Student: The target is a DUF6098 family protein from an unclassified Georgenia, possibly one domain of it: MSAQDIVDLGWLAGDSGAERHGPRLARTLGDVVAVQRELGEVFLRISGGPEADKTAGGWHRESGYPLPGLPAWPLHAETWWRAGQATWIARQLVQYSYLLSDDNRPWLLTGTVVGRGADCEPLLADVVPVAHVAPGVLSEAQSVYAGWRAREFR

The starting design is a 65-residue minibinder: MRITFEELKERARRGRNPHSDEFEIAVDIMELGLSEEEAEEVLEEIGDPRYRRKARRLLEALRRR

This is the structural model for those sequences.
């Protein structure tokens, strides 16, 4: 099963709750970019979702070991990145897409960085889920990232 | 034009930028078809051992696709 097949599962709980100002659905890469522009420091996580991560022993115990925070990856570009925010975001989605599965789906969050894991990933406290990411965003991100690489290697 | 093995090693030495962070280095290693020995030479050019370890992990993930 490819990452694209997994994204097509439609896992987002979209009952009438959308009008209670809960996490929105980012349907395009542009939507993800807009969330990042609006909120600034936004992170990507690929997991069973915000509620599953809470239930698994709280935000600090997601990996099965005591952690000071929830692992997540930045969608706001690092200062050394000069190719633009949209390309960074596409790249982050592509970089971590191998984590997609039947039980794992992408979502966006804010929080306070309280540490770093073994792979230098931020560990977040005070997590607030801000969006779910729709299936088509991953294939759009792949196209954007592939286009950028083709231009940079020509 | 694809970069050469020696050019990739030089990029890895320069530190993190759009063409030489841990993910881009792993992608370049895959796209150049480098041997295990050549890949390790590139990875060893990454100065920070945390990012070197991350690049190695990313390369392993890309190879599984």
């Amino acid at each position: 099963m490819s990452a694209q097949d997994i994204v097509d599962l439609g896992w987002l709980a979209g009952d009438s709750g959308a009008e209670r100002h809960g996490p929105r659905l980012a349907r395009t890469l542009g939507d993800v970019v807009a969330v990042q522009r609006e909120l600034g420091e936004v992170f990507l996580r690929i997991s069973g979702g915000p509620e599953a991560d809470k239930t698994a022993g709280g935000w600090h115990r997601e990996s099965g070991y005591p952690l000071p925070g929830l692992p997540a990856w930045p969608l706001h570009a690092e200062t050394w990145w000069r190719a633009g925010q949209a390309t960074w975001i596409a790249r982050q989605l592509v970089q971590y897409s191998y984590l997609l599965s039947d039980d794992n789906r992408p979502w966006l969050l804010t929080g306070t960085v309280v540490g770093r894991g073994a792979d230098c990933e931020p560990l977040l406290a005070d997590v607030v889920p801000v969006a779910h990411v729709a299936p088509g965003v991953l294939s759009e991100a792949q196209s954007v990232y592939a286009g950028w690489r083709a231009r940079e290697f020509r | 034009m694809r970069i050469t093995f020696e050019e990739l090693k030089e990029r890895a030495r320069r530190g993190r930028n759009p063409h030489s962070d841990e993910f881009e280095i792993a992608v370049d290693i895959m796209e150049l078809g480098l041997s295990e020995e050549e890949a390790e030479e590139v990875l060893e050019e990454i100065g920070d051992p945390r990012y070197r370890r991350k690049a190695r992990r990313l390369l392993e993930a890309l190879r599984r696709r």

How does it sit?

Tutor: Its second helix lays F23 against target R91, V94, Q95 and Y145, while E24, D28 and E31 form salt bridges with target R149. The preceding loop covers target W80, W81 and R82, and the fourth helix runs past target Q95, Y98, D119 and C120. All structures and outcomes here are model predictions, so experiments might show something different.

Student: What does R53->Y do, in the fourth helix?

Tutor: Binder R53 only grazes target A118. Predicted binding is essentially unchanged. The tyrosine merely brushes target E62 and D119, so one marginal contact seems to replace another.

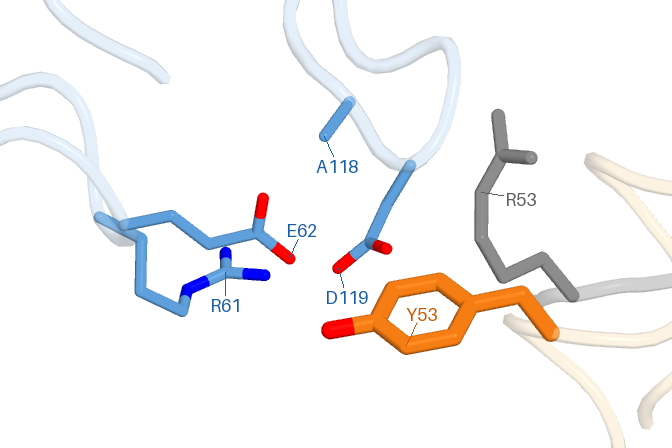
R53->Y near target R61, E62, A118 and D119, with the old side chain gray, the new one orange and target residues blue. The close-ups each come from a single predicted structure, whose polar contacts are dashed; some don't hold up in repeat predictions, and the text doesn't count them.

Student: And D28->N/A61->G?

Tutor: Binder D28 pairs with target R149, and A61 rests on target Y98. Computed binding holds level. N28 loses the salt bridge and G61 hardly reaches Y98, suggesting that neither original contact is essential.

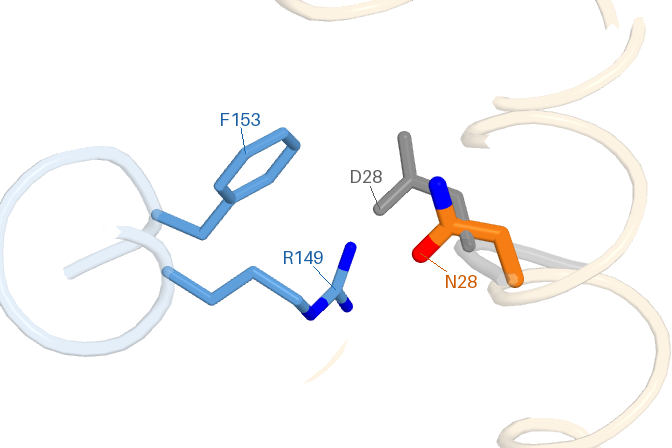
D28->N beside target R149 and F153.

Student: What about E24->M, in the second helix?

Tutor: Binder E24 forms salt bridges with target R91 and R149, hydrogen-bonds to Y145 and lies against Y145 and W148. The substitution is predicted to impair binding, and no reliable placement emerges. Methionine has no charge to offer the arginines, which probably matters.

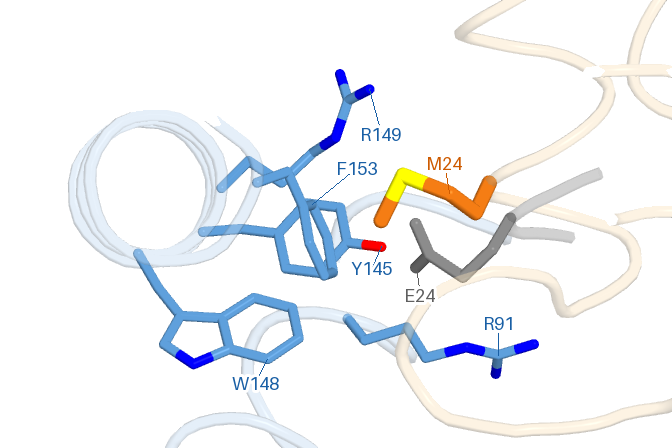
E24->M among target R91, Y145, W148 and R149.

Student: How does Y51->R fare?

Tutor: Binder Y51 leans on target C120. Predicted binding stays much the same. The arginine finds no lasting partner, and binder K54 loses its hydrogen bond to target Y96, so both contacts look dispensable.

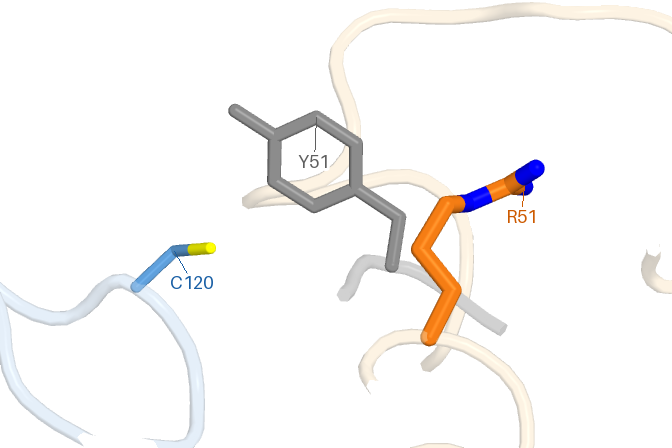
Y51->R near target C120.

Student: Then R16->V/Y51->L?

Tutor: Binder R16, in the loop, lies against target W80, and Y51 against C120. The modelled interface deteriorates. Neither new residue keeps a contact, and binder P18 and D21 slip off target W81 and W80, respectively. Since position 51 tolerates arginine, I suspect R16->V: valine may be too short to cover the tryptophan ring.

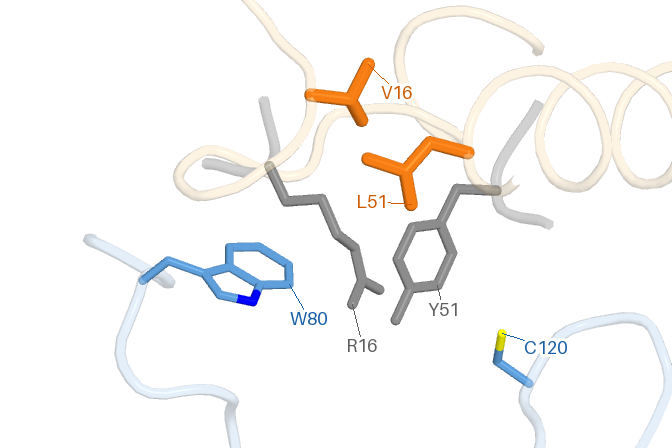
R16->V/Y51->L with target W80 and C120.

Student: What happens with N17->F/F23->Y?

Tutor: Binder N17 skims target W80, while F23 nestles among R91, V94, Q95 and Y145. Computed binding hardly moves. F17 makes no stable contact and the loop loosens, but Y23 keeps the same neighbours, so that site appears to accept either ring.

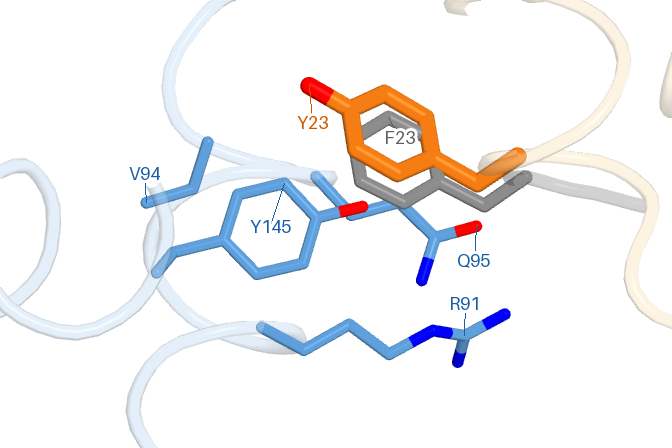
F23->Y among target R91, V94, Q95 and Y145.

Student: And Y51->L/E60->R?

Tutor: Binder Y51 touches target C120, and E60 has no regular partner. The modelled interface is about as good as before. L51 only brushes C120, and R60 grazes target E62. Leucine is tolerated here, which adds to the suspicion about R16->V.

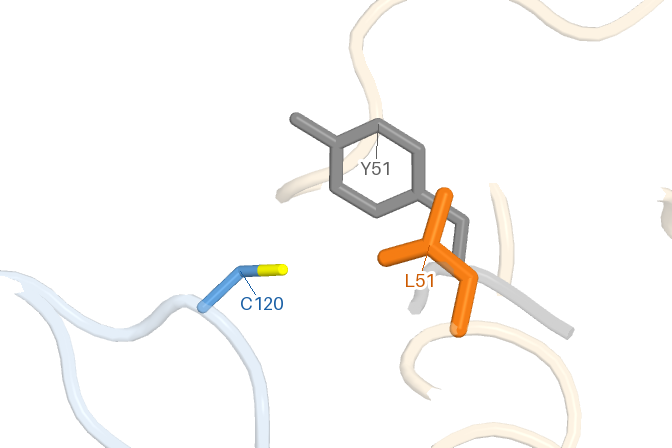
Y51->L beside target C120.

Student: What does E31->L do?

Tutor: Binder E31, in the second helix, forms a salt bridge with target R149. Predicted binding is stronger, and this design becomes the parent sequence. Leucine settles against target F153, while binder H19 gains a hydrogen bond to target E78. Nonpolar contact may repay the lost bridge, particularly with binder E24 and D28 still serving R149.

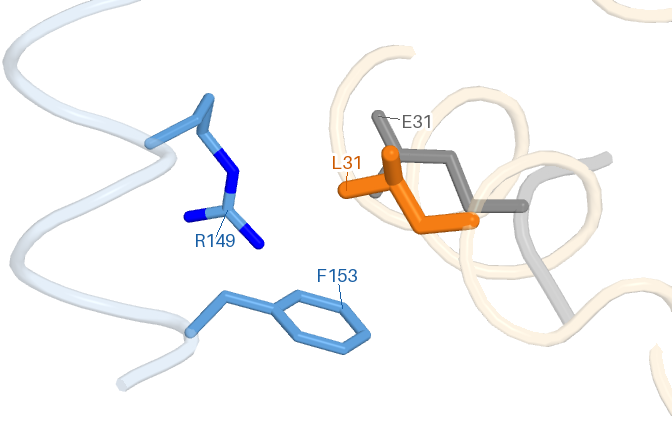
E31->L beside target R149 and F153.

Student: From there, M1->R/L31->R?

Tutor: The backbone of binder M1 hydrogen-bonds to that of target R154, and L31 sits on F153. Computed binding goes up, and both substitutions enter the parent sequence. R1 has no stable contact, and R31 lies near the like charges of target R149 and R154, so their contacts do not explain the gain. In the loop, binder P18 returns to target W81 and H19 bonds to the backbone of target E152, which may help.

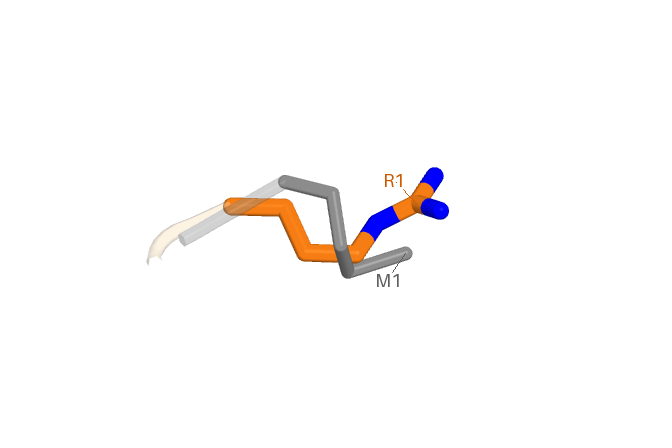
M1->R, with the old binder laid onto the new pose and no target residue close enough to draw.

Student: What about F5->R/R31->E?

Tutor: Binder F5, in the first helix, makes no consistent target contact, and R31 is close to target R149 and R154. The pair is predicted to weaken binding. E31 regains its bridge to R149, while R5 stays off the target. Losing phenylalanine might disturb the binder's own packing, but this design cannot separate the substitutions.

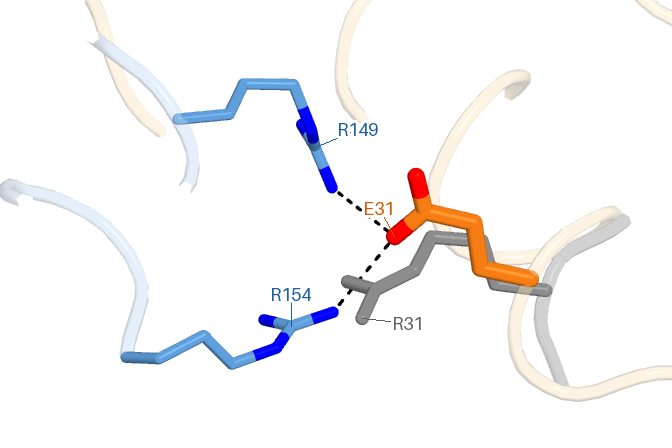
R31->E near target R149 and R154.

Student: And P18->A/R31->E?

Tutor: Binder P18 presses against target W81 and W148, and R31 faces the same arginines. The modelled interface improves, giving a new parent sequence with R1, A18 and E31. E31 pairs with target R149 again. A18 has no lasting contact, but binder H19 leaves target E152 to lie on R82 and hydrogen-bond to the backbone of W80. Removing proline's rigid ring may let the loop settle differently.

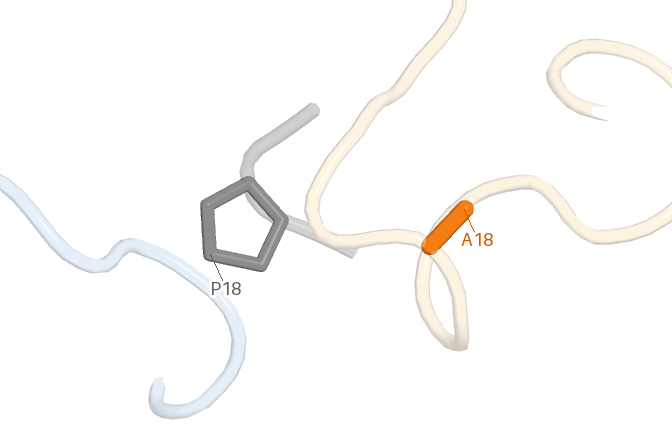
P18->A, with the old binder laid onto the new pose and no target residue close enough to draw.

Student: How does R1->M/E10->R do?

Tutor: Binder R1 just brushes target F153 and R154, and E10, in the first helix, has no regular target partner. Predicted binding is much weaker. M1 remains marginal and R10 makes no stable contact, so the contacts leave the drop unexplained.

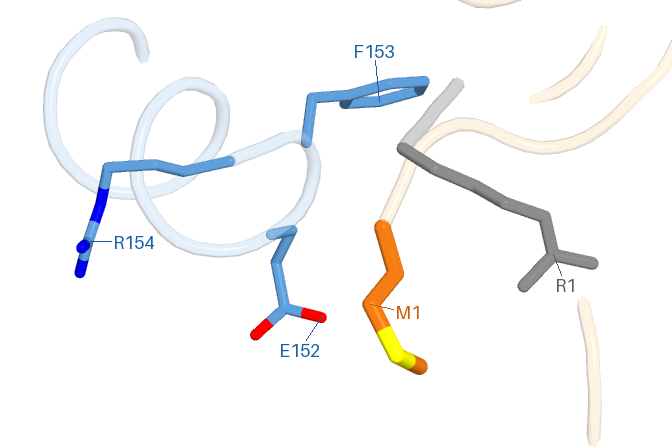
R1->M near target E152, F153 and R154.

Student: And R1->M alone?

Tutor: It replaces the same glancing contact with target F153 and R154. Computed binding is little changed, and methionine grazes those residues too. That points to E10->R in the previous design, perhaps because added positive charge disturbs the binder's fold or disfavors approach to the target's arginines.

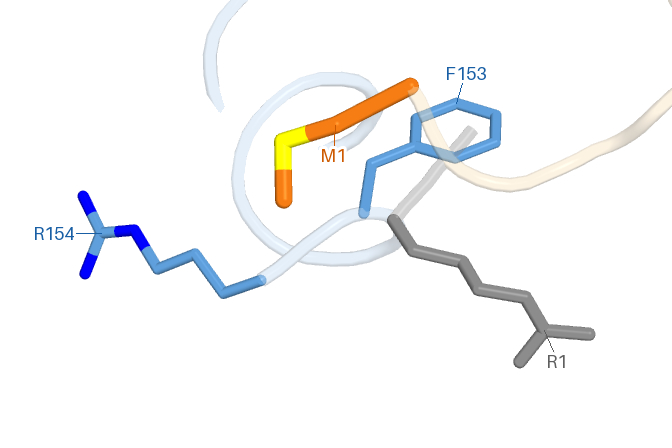
R1->M near target F153 and R154, with the old binder laid onto the new pose.

Student: What does V27->I do?

Tutor: Binder V27, in the second helix, rests against target R149. Computed binding goes down sharply. Isoleucine also reaches target Y145, but binder H19 loses its hold on the W80 backbone and R82, and binder D21 its bridge to target R91. The extra bulk may shift a closely fitted helix and the adjoining loop.

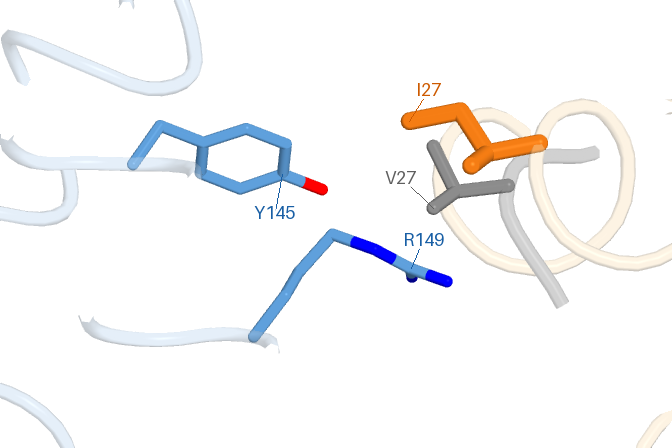
V27->I against target Y145 and R149.

Student: And Y51->S?

Tutor: Binder Y51 still leans on target C120. Predicted binding is about the same. Serine makes no lasting contact, and binder R50, R53 and K54 let go of target C120, A118 and Y96, respectively. This edge of the interface seems to contribute little.

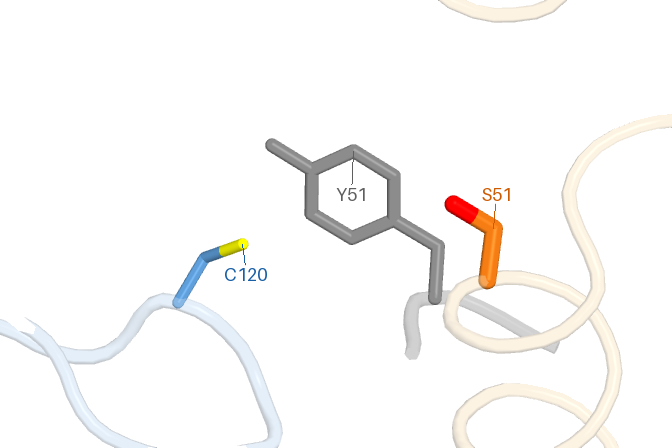
Y51->S near target C120.

Student: What about F23->R/A61->S?

Tutor: Binder F23 fills the site between target R91, V94, Q95 and Y145, and A61 meets Y98. The modelled interface deteriorates severely, leaving no dependable pose. Arginine would put a positive charge beside R91 where a ring fits, making it the likelier cause, though serine's share is unknown.

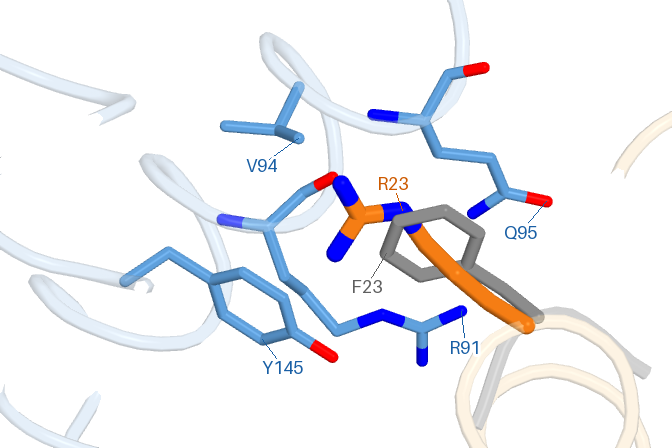
F23->R among target R91, V94, Q95 and Y145, with the variant laid onto the earlier design's pose.

Student: Then H19->D/E24->M?

Tutor: Binder H19 holds the target's W80 backbone and R82, while E24 engages R91, R149, Y145 and W81. Together the substitutions are predicted to impair binding greatly. D19 has no stable partner, and M24 merely lies on target W148. The lost polar network fits the earlier E24->M result, although H19->D may add to the damage.

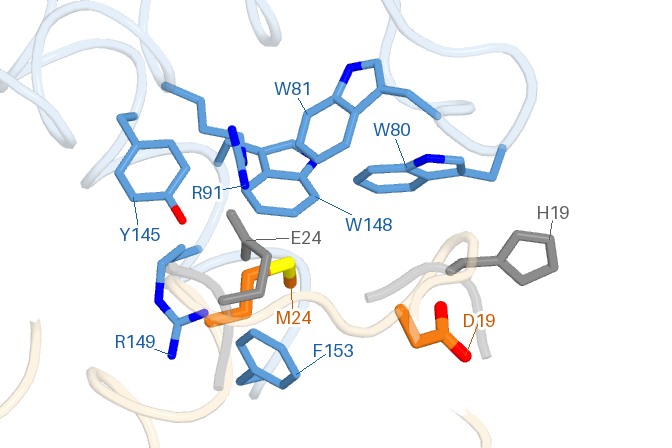
H19->D/E24->M with target W80, W81, R91, Y145, W148 and R149.

Student: How does A61->L fare?

Tutor: Binder A61, in the fourth helix, sits against target Y98. Predicted binding is far weaker. Leucine still touches Y98, but the binder's H19 and D21 lose the same contacts as with V27->I. Since glycine is tolerated in an earlier pair, a large side chain probably wedges the binder out of position.

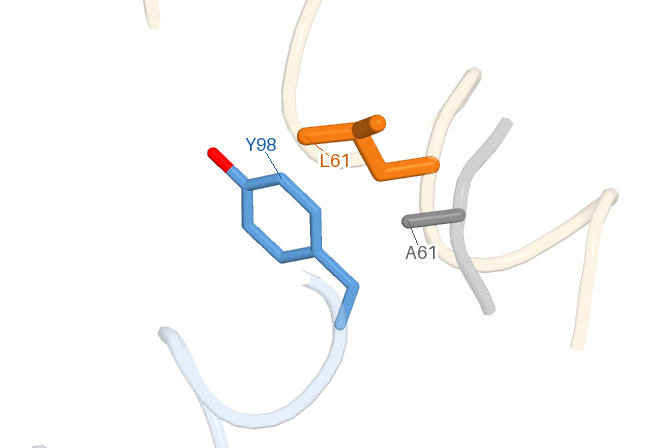
A61->L against target Y98.

Student: And E24->D?

Tutor: Binder E24 links target R91 and R149, hydrogen-bonds to Y145 and touches W81. Computed binding goes down. Aspartate keeps only the bridge to R91. It has the same charge but is one carbon shorter, so reach seems to matter too.

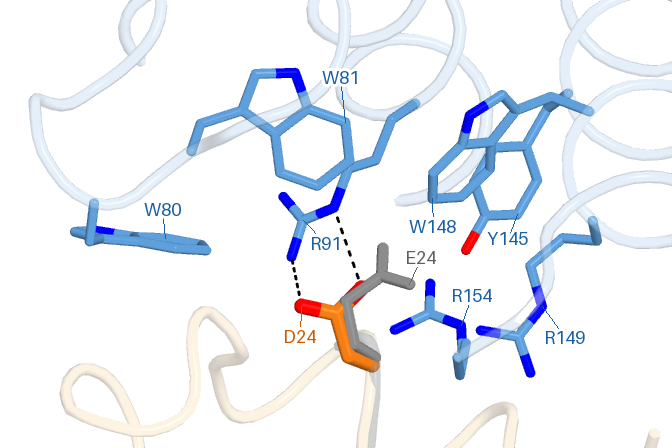
E24->D among target W81, R91, Y145, W148 and R149.

Student: Which design is best overall?

Tutor: The parent sequence from P18->A/R31->E: RRITFEELKERARRGRNAHSDEFEIAVDIMELGLSEEEAEEVLEEIGDPRYRRKARRLLEALRRR

It differs from the start only by M1->R/P18->A, yet its predicted binding is far stronger and its modelled interface is confident. Because restoring M1 changes little, P18->A appears to carry most of the gain.

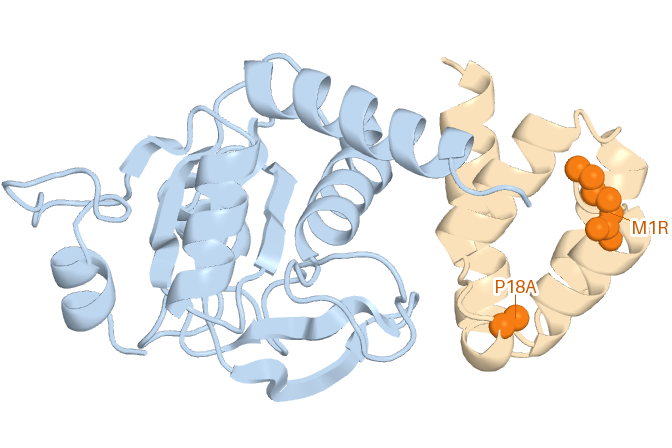
The final complex, with the target pale blue, the binder pale orange and the side chains that differ from the start as orange spheres.

Student: So what does this target want from a binder?

Tutor: The predictions favor glutamate at binder position 24, long enough to join target R91, R149 and Y145, and an aromatic ring at 23 beside target V94 and Q95. They favor compact residues nearby, valine at 27 against target R149 and alanine or glycine at 61 against target Y98. In the loop they favor alanine over proline at 18, with H19 on the target's W80 backbone and R82, and probably R16 on W80.

Binder positions 1, 51 and 53 look permissive, and 31 accepts several chemistries depending on context. The substitutions to avoid, by these predictions, are those that shorten or neutralize E24 or enlarge V27 or A61, along with arginine at 10, probably at 23 and possibly at 5.